Biochemist: The only tyrosine in ferric uptake regulation protein sits on a helix in the site this antibody Fv faces.

The target is: MQRMTKQRQAVFAELTRVPDFRSAQQIFEDLHKQGLKVGLATVYRNLQALADGRDVDVLRSADGESLFRVCHSSTHHHHLVCRTCGHTEEIELDMTEKWIRDNASAHGFTAVEHSVELFGLCQTCSAGVADDEGPAGAQSSKDAQ

The starting design is: VH: QVQLQESGPGLVKPSETLSLTCTVSGFSVSDYNLHWVRQAPGKGLEWLGVIDKEGETYYNTPFTSRLTISVDTSKNQFSLKLSSVTAADTAVYYCARSDDEDNFHWGQGTLVTVSS VL: EIVLTQSPDFQSVTPKEKVTITCRASQSVGKGLHWYQQKPDQSPKLLIKHASTLLSGIPSRFSGSGSGTDFTLTINSLEAEDAATYYCQQLMSVPLTFGQGTKLEIK

This is the structural model for those sequences.
Amino acid sequence: MQRMTKQRQAVFAELTRVPDFRSAQQIFEDLHKQGLKVGLATVYRNLQALADGRDVDVLRSADGESLFRVCHSSTHHHHLVCRTCGHTEEIELDMTEKWIRDNASAHGFTAVEHSVELFGLCQTCSAGVADDEGPAGAQSSKDAQ
Amino acid sequence: QVQLQESGPGLVKPSETLSLTCTVSGFSVSDYNLHWVRQAPGKGLEWLGVIDKEGETYYNTPFTSRLTISVDTSKNQFSLKLSSVTAADTAVYYCARSDDEDNFHWGQGTLVTVSS
Amino acid sequence: EIVLTQSPDFQSVTPKEKVTITCRASQSVGKGLHWYQQKPDQSPKLLIKHASTLLSGIPSRFSGSGSGTDFTLTINSLEAEDAATYYCQQLMSVPLTFGQGTKLEIK
């Protein structure tokens, strides 16, 4: 763990308060809503320090924005993340984990590691997508273009 | 009145250490983040590093082995040391402070020339 | 490291005209971007913080907009005293970085 300054403790406490992945900008704004005035540059420096110390999980989106949340290192599990709002669910892939181990062993591999993160749209964000009064004609799932 | 003023030798020989002091008034160095920035003649601005109000330092990558930023709270000053200088280190050097609302206040700048 | 690219590098402008300067970041910086004005032999002067917040004492002809990767500084009716070099600076990531600068001259 990196040295825990008062500002770093404040950032970490805010990360602990909300389980969703958030950008540094969102964390900065949320800190200010809690009455803690910490500059955006200071928030980001402390997020980098916490990530380097493995106290914080980091995801990078395709456009290069980093998202942060408190690191849960006590159990092996995976994340399902909304790519629109950052809502995150922890999921268990027990049968998939077994399949991965069995398949790797069948090919003679040992000490196998994997990482799986799933990105999609949460229920709220999905409700906003193309839910119009379309024609009733969902005839086939094939080649609908 | 918030004021920052850089001071130090205007001429430094190659391979020696460039040493600058920022003397401040109107605030305490212990309450703000303290930055050094430089600007080579005719060029843009280059951030060198910061020491935050809790003493953590962050340096721009090319300078991590040569740069030291430190604070003297008893004199209300902070300083820059840049070792092993070359002609490429010739620049105007600025000190600056930043606060928790990301406001920046800059010193007047001092030209440092690296030459034999 | 986040690279900031300004456009244009140089512009010669007639007084009273609108001037637009852009800054593009290599990755998202949210609203963590500052705009500075620097006149010859002077230190940089902060004009706009956090993309769009105009600092006290800065003329209202200056405005800023954008978030993420694309940012704009606008001067709505250029005055002779606005001849300077303008820099964007990102605050999101260490090392803090500046754009290469945009020099404005008066015709």
């Amino acid at each position: 763990m990196q040295r825990m300054t008062k500002q770093r403790q404040a950032v970490f406490a805010e990360l602990t308060r909300v389980p969703d992945f958030r950008s540094a900008q969102q964390i900065f704004e949320d800190l200010h809503k809690q009455g803690l005035k910490v500059g955006l540059a200071t928030v980001y420096r402390n997020l980098q320090a916490l990530a380097d110390g493995r106290d914080v999980d980091v995801l990078r989106s395709a456009d290069g924005e980093s998202l942060f949340r408190v690191c849960h290192s006590s159990t092996h599990h995976h994340h399902l993340v909304c790519r629109t709002c950052g809502h995150t669910e922890e999921i268990e892939l027990d049968m998939t984990e077994k399949w991965i181990r069995d398949n790797a062993s069948a090919h003679g591999f040992t000490a196998v590691e994997h990482s799986v993160e799933l990105f999609g749209l949460c229920q709220t964000c999905s409700a906003g997508v193309a839910d119009d009064e379309g024609p009733a004609g969902a005839q086939s799932s094939k080649d609908a273009q | 009145q918030v004021q920052l003023q850089e001071s130090g030798p205007g001429l430094v020989k190659p391979s020696e250490t460039l040493s600058l002091t920022c003397t401040v008034s109107g605030f305490s160095v212990s309450d703000y983040n303290l930055h050094w920035v430089r600007q080579a003649p005719g060029k843009g601005l280059e951030w060198l590093g910061v020491i935050d109000k809790e003493g953590e330092t962050y340096y721009n990558t090319p300078f991590t082995s040569r740069l030291t930023i430190s604070v003297d709270t008893s004199k209300n000053q902070f300083s820059l040391k840049l070792s092993s200088v070359t002609a490429a280190d010739t620049a105007v050097y600025y000190c600056a402070r930043s606060d928790d609302e990301d406001n920046f206040h800059w010193g007047q700048g001092t030209l440092v020339t690296v030459s034999s | 490291e986040i690279v900031l690219t300004q456009s244009p590098d140089f512009q010669s402008v007639t007084p009273k005209e609108k001037v637009t300067i852009t800054c593009r970041a290599s990755q998202s910086v949210g609203k963590g971007l500052h705009w500075y004005q620097q006149k010859p032999d002077q230190s940089p002067k902060l004009l706009i913080k956090h993309a769009s917040t105009l600092l006290s004492g800065i003329p209202s002809r200056f405005s800023g907009s954008g978030s993420g990767t694309d940012f704009t500084l606008t001067i709505n009716s250029l005055e002779a005293e606005d001849a300077a070099t303008y820099y964007c600076q990102q605050l999101m990531s260490v090392p803090l970085t500046f754009g290469q600068g945009t020099k404005l001259e008066i015709k």

How should I read the results?

Structural biologist: Structures and outcomes alike are computed, with nothing measured at the bench. Numbering is sequential along each chain. Antibody residues are marked heavy-chain or light-chain; the others are the target's.

Biochemist: What comes of heavy-chain glutamate 54 to threonine with glutamate 56 to histidine, in CDR-H2?

Structural biologist: The pair is predicted to be strongly deleterious. Heavy-chain Glu54 hydrogen-bonds to Thr5 and the backbone of Lys6 and Gln7, while heavy-chain Glu56 forms a salt bridge with Arg3. Without them, the antibody cannot be placed reliably.

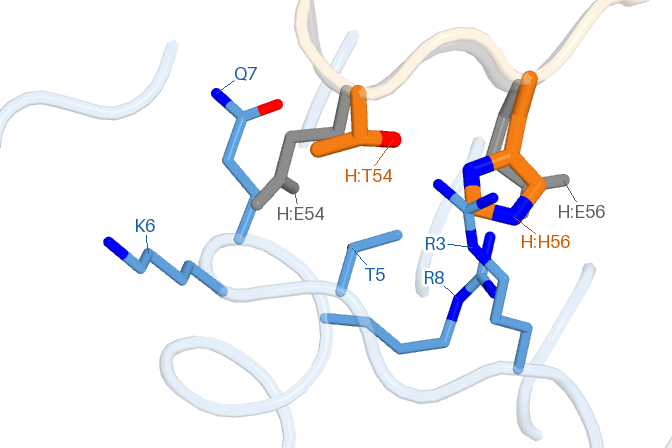
Heavy-chain glutamate 54 to threonine and glutamate 56 to histidine are overlaid on the earlier pose near Arg3 and Thr5, with old side chains gray, new ones orange and target residues blue. Here and below, any dashes link polar atoms that lie close in one sampled model; the discussion ignores those that don't recur across predictions.

Biochemist: And heavy-chain aspartate 100 to tyrosine with light-chain glutamine 27 to phenylalanine?

Structural biologist: Strongly deleterious too, by prediction. Heavy-chain Asp100, in CDR-H3, rests against Lys37 and Val38, whereas light-chain Gln27 hardly reaches the target. No dependable pose emerges.

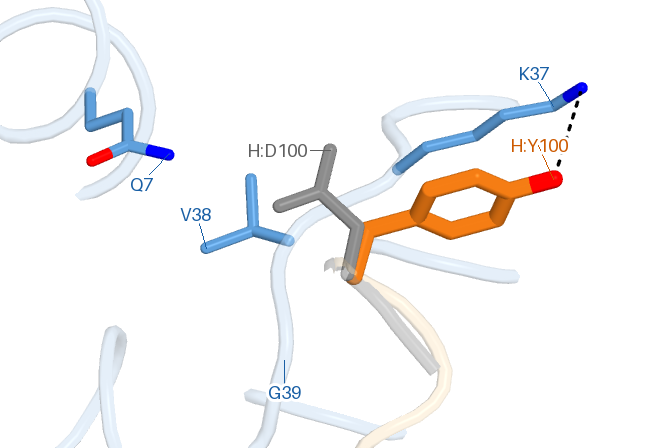
Heavy-chain aspartate 100 to tyrosine is shown beside Lys37 and Val38.

Biochemist: What about heavy-chain aspartate 100 to glutamate?

Structural biologist: That is predicted to be beneficial and becomes the template, the design later variants build on. The longer acid keeps the backbone hydrogen bond with Gly39 and adds bonds to Gln7 and Thr42, probably through its extra reach.

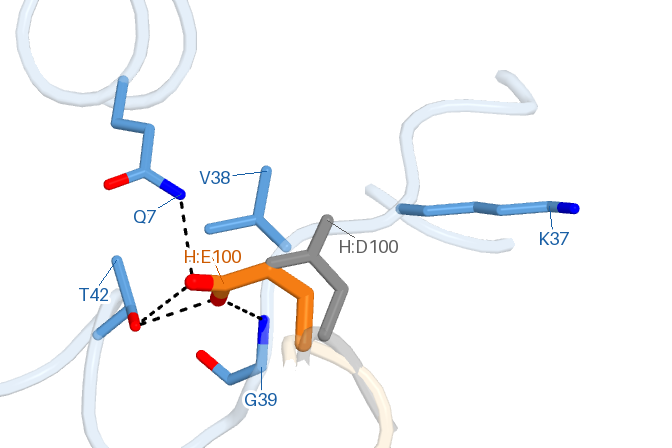
Heavy-chain aspartate 100 to glutamate appears with Gln7, Gly39 and Thr42.

Biochemist: Heavy-chain glutamate 100 to aspartate, plus light-chain serine 28 to aspartate?

Structural biologist: The prediction is deleterious. Light-chain Asp28 hydrogen-bonds to Ser66, but the pose shifts, heavy-chain Asp100 loses Gln7 and Thr42, and heavy-chain Glu54 loses bonds to Arg3 and Thr5.

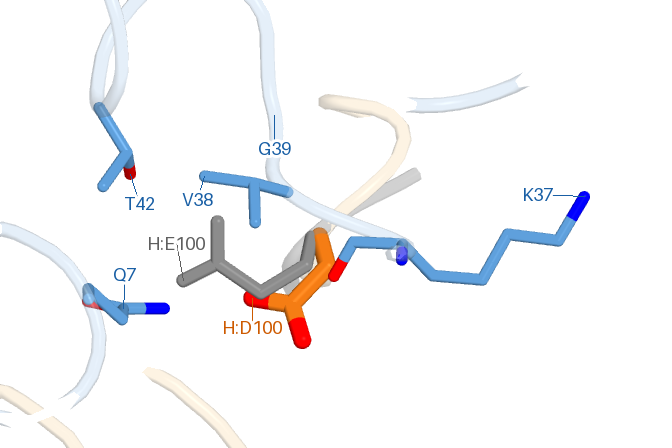
Heavy-chain glutamate 100 to aspartate is drawn with Gln7 and Thr42.

Biochemist: And heavy-chain glutamate 100 to asparagine?

Structural biologist: It is predicted to be strongly deleterious, leaving no trustworthy pose. Asparagine resembles aspartate without the charge, suggesting that an acid matters near Lys37.

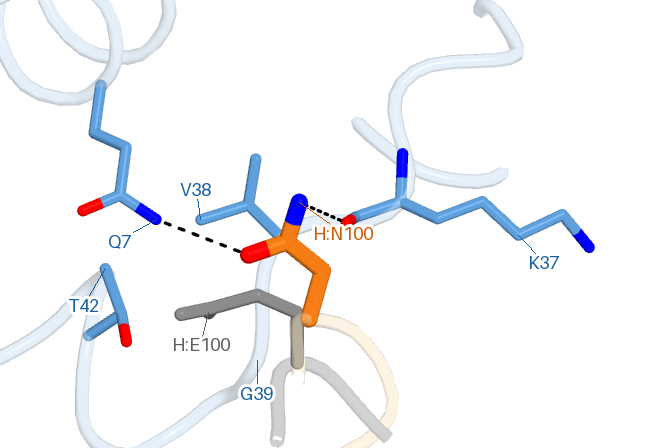
Heavy-chain glutamate 100 to asparagine is shown near Lys37 and Gly39.

Biochemist: How about heavy-chain lysine 53 to leucine with light-chain proline 95 to alanine?

Structural biologist: Together they are predicted to be beneficial, and both enter the template. Heavy-chain Leu53 settles against Gln7, which lysine only grazed; light-chain position 95 has no lasting contact either way. Heavy-chain Asn33 takes over the Thr42 hydrogen bond from heavy-chain Glu100, which also loses its Gln7 bond. Neither mutation can be credited alone.

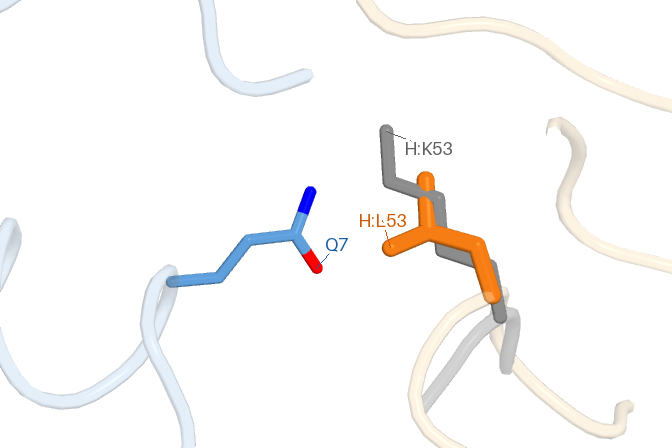
Heavy-chain lysine 53 to leucine appears beside Gln7.

Biochemist: Light-chain glycine 30 to serine, in CDR-L1?

Structural biologist: The predicted effect is neutral, so the template stays. Serine meets Gln25 and hydrogen-bonds to Glu65, both scarcely touched before, without evident gain.

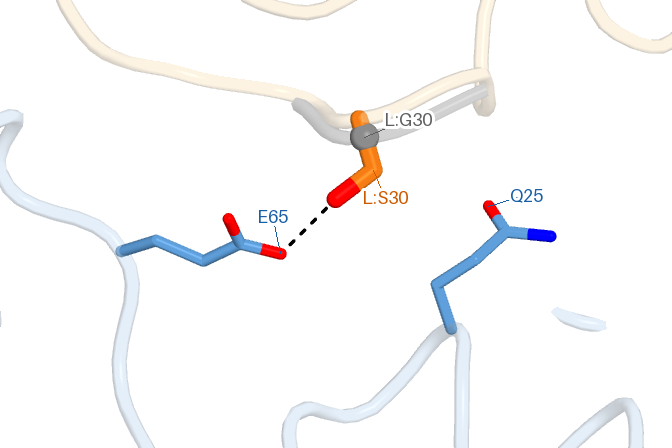
Light-chain glycine 30 to serine is drawn with Gln25 and Glu65.

Biochemist: What of heavy-chain glutamate 54 to aspartate with glutamate 100 to aspartate?

Structural biologist: This variant is predicted to be neutral and is set aside. Heavy-chain Asp54 still bonds to Thr5 and Gln7, and heavy-chain Asp100 keeps glutamate's current contacts. Length there may matter less now that heavy-chain Asn33 holds Thr42.

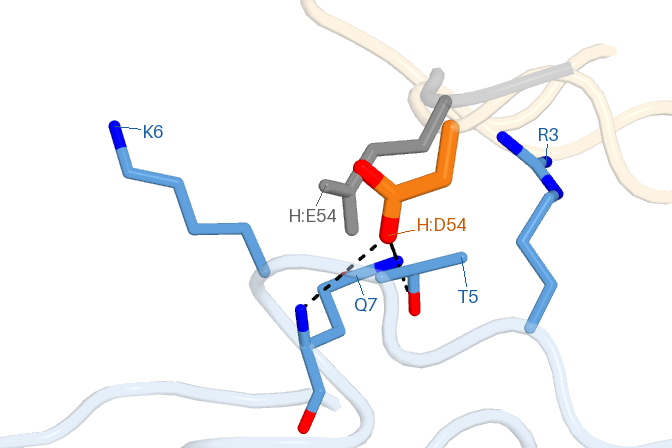
Heavy-chain glutamate 54 to aspartate is shown with Thr5 and Gln7.

Biochemist: Heavy-chain glutamate 54 to alanine with light-chain glycine 30 to alanine?

Structural biologist: Here the prediction is strongly deleterious. Light-chain Ala30 leans on Gln25, but heavy-chain Ala54 loses glutamate's hydrogen bonds, and the Arg3 salt bridge disappears. Those losses are the likelier cause.

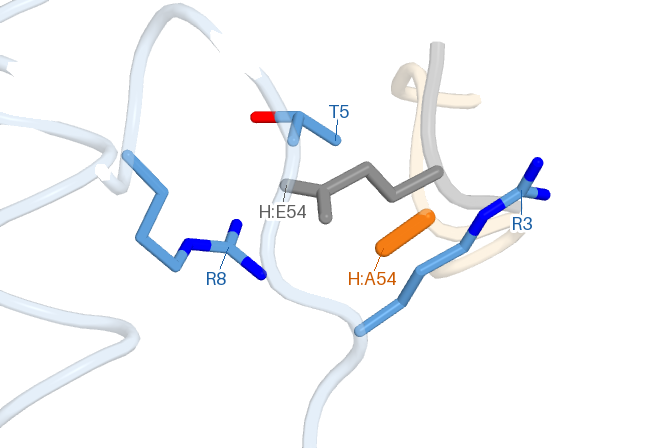
Heavy-chain glutamate 54 to alanine appears near Arg3 and Thr5, with the old binder overlaid on the new pose.

Biochemist: And heavy-chain glutamate 54 to aspartate with light-chain methionine 92 to leucine?

Structural biologist: They are predicted to be neutral, and neither is kept. The shorter acid again bonds to Thr5 and Gln7, while the CDR-L3 leucine retains Leu40 and trades Ala24 for Tyr44.

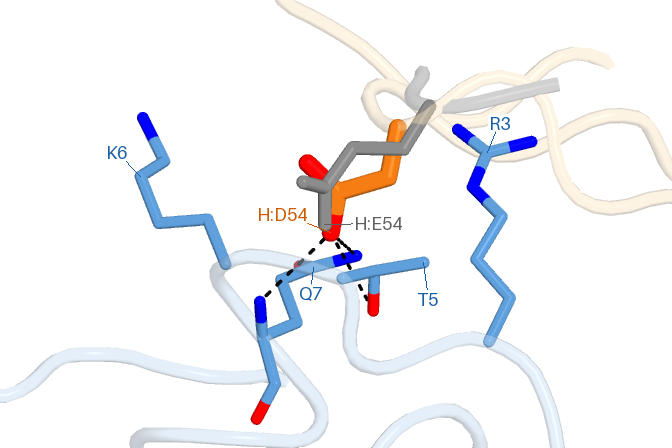
Heavy-chain glutamate 54 to aspartate is drawn beside Thr5, Lys6 and Gln7.

Biochemist: What about heavy-chain aspartate 52 to glutamate with tyrosine 58 to tryptophan?

Structural biologist: The combination is predicted to be beneficial and joins the template. Where aspartate merely brushed Gln7, glutamate hydrogen-bonds to Thr42 and forms a salt bridge with Arg45. Tryptophan gives up tyrosine's Arg8 bond but covers Ala49 as well as Arg45. Jointly, these gains seem to outweigh losing the Arg3 salt bridge and a Thr5 bond.

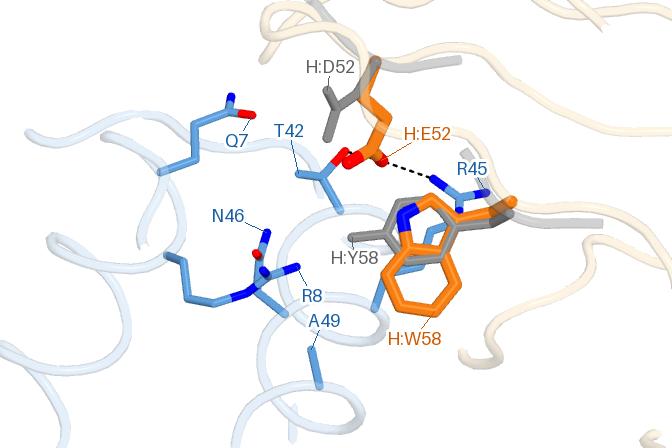
Heavy-chain aspartate 52 to glutamate and tyrosine 58 to tryptophan appear with Thr42, Arg45 and Ala49.

Biochemist: Light-chain serine 93 to phenylalanine?

Structural biologist: Neutral, by prediction, so serine stays. The ring lies against Tyr44, which serine only skimmed, but lost contacts with Ala49 and Glu65 may offset that.

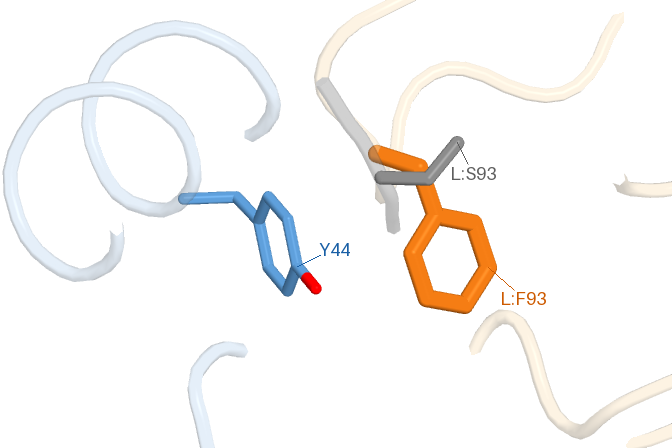
Light-chain serine 93 to phenylalanine is shown beside Tyr44.

Biochemist: Light-chain valine 29 to tyrosine with methionine 92 to glycine?

Structural biologist: These are predicted to be neutral, leaving the template unchanged. Tyrosine, like valine, hardly engages the target. Glycine exchanges packing against Ala24, Gln25 and Leu40 for a backbone hydrogen bond to Tyr44.

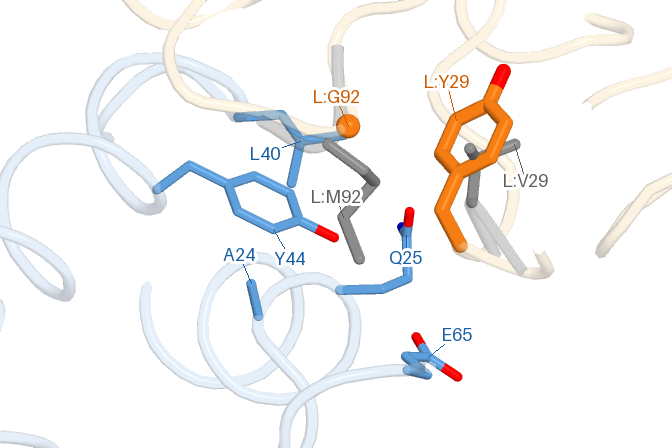
Light-chain valine 29 to tyrosine and methionine 92 to glycine appear with Gln25, Leu40 and Tyr44.

Biochemist: And light-chain methionine 92 to leucine alone?

Structural biologist: It too is predicted to be neutral and is not retained. Of methionine's partners, leucine keeps only Leu40, so the others appear dispensable.

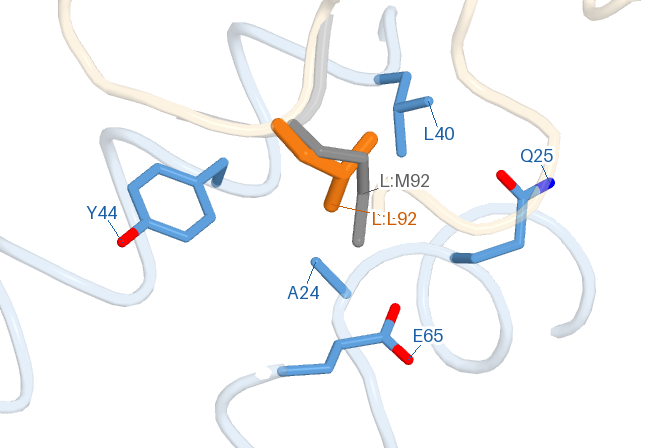
Light-chain methionine 92 to leucine is drawn with Ala24, Gln25 and Leu40.

Biochemist: Heavy-chain valine 50 to proline with glutamate 54 to arginine?

Structural biologist: A strongly deleterious effect is predicted. Proline, like valine, only grazes Arg45, though it might distort the loop. Arginine touches Thr5 but loses the bonds to Arg3 and Lys6, whose positive charges plausibly repel it.

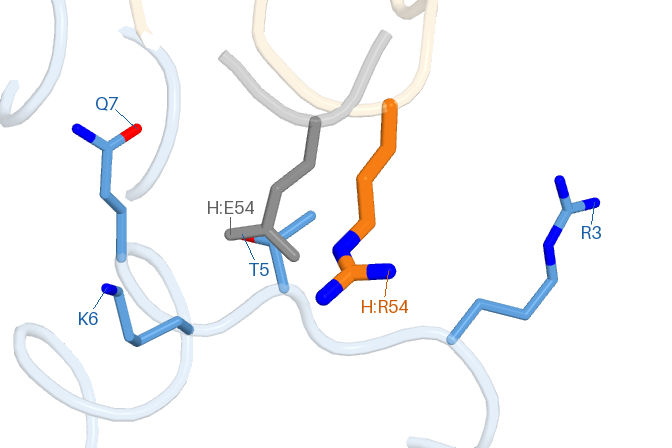
Heavy-chain glutamate 54 to arginine is shown with Arg3, Thr5 and Lys6.

Biochemist: Light-chain glycine 30 to alanine with glycine 32 to leucine?

Structural biologist: That variant is predicted to be strongly deleterious and has no reliable pose. Both glycines lie near Gln25. Since light-chain position 30 tolerates serine, crowding by leucine is a reasonable guess.

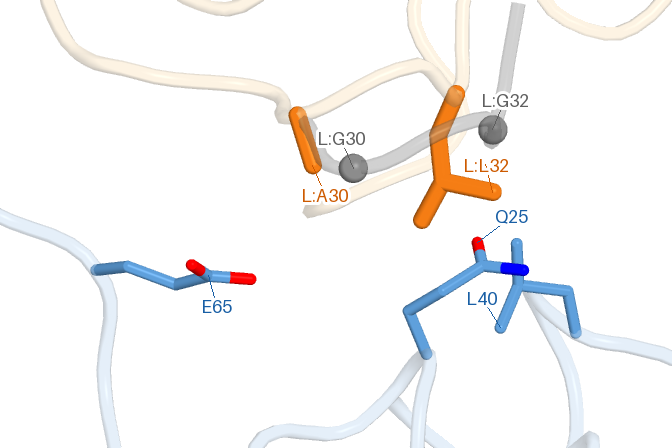
Light-chain glycine 30 to alanine and glycine 32 to leucine appear near Gln25 and Leu40.

Biochemist: Light-chain leucine 91 to phenylalanine?

Structural biologist: The prediction is neutral, and leucine stays. Phenylalanine preserves the Leu40 packing and the backbone bond with Ala41, so either hydrophobic side chain seems to fit, although bonds to Lys37, Gly39 and Glu65 lapse elsewhere.

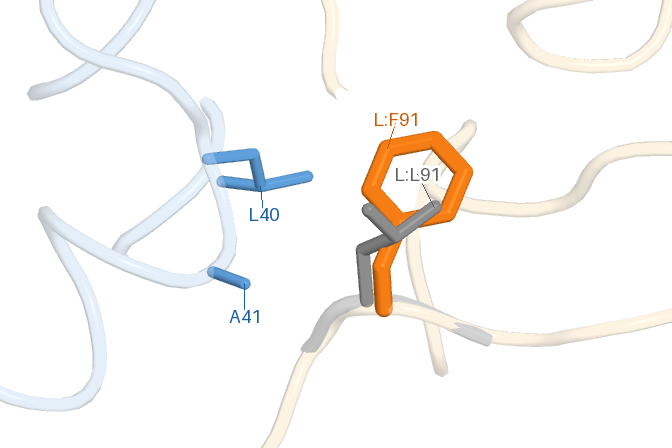
Light-chain leucine 91 to phenylalanine is drawn beside Leu40 and Ala41.

Biochemist: Which design is best overall?

Structural biologist: The template carrying heavy-chain Glu52, Leu53, Trp58 and Glu100 with light-chain Ala95. It is predicted to be far better than the start, with a confidently modelled interface.

Its sequence is: VH: QVQLQESGPGLVKPSETLSLTCTVSGFSVSDYNLHWVRQAPGKGLEWLGVIELEGETWYNTPFTSRLTISVDTSKNQFSLKLSSVTAADTAVYYCARSDEEDNFHWGQGTLVTVSS VL: EIVLTQSPDFQSVTPKEKVTITCRASQSVGKGLHWYQQKPDQSPKLLIKHASTLLSGIPSRFSGSGSGTDFTLTINSLEAEDAATYYCQQLMSVALTFGQGTKLEIK

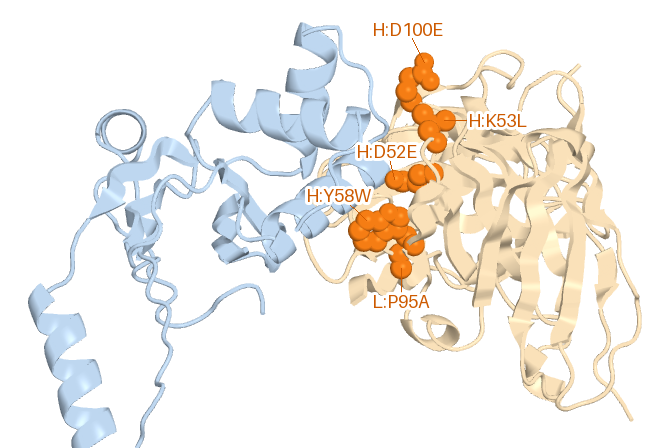
The whole complex shows the target pale blue, the binder pale orange and the mutated side chains as orange spheres.

Biochemist: So what does this target want from a binder?

Structural biologist: The predictions favor heavy-chain acids facing its basic surface: Glu52 at Arg45, Glu56 at Arg8, Glu101 at Lys37, and glutamate or aspartate at positions 54 and 100. They also favor heavy-chain Trp58 over Arg45 and Ala49 and heavy-chain Leu53 against Gln7, though these, like heavy-chain Glu52, come only from paired mutations.

Hydrophobic light-chain residues 91 and 94 cover Leu40 and Tyr44, while light-chain positions 92 and 93 tolerate change without predicted gain. The predictions argue against removing the acid at heavy-chain position 100 and, on the evidence of paired mutations, against removing it at heavy-chain position 54 or adding bulk at light-chain position 32.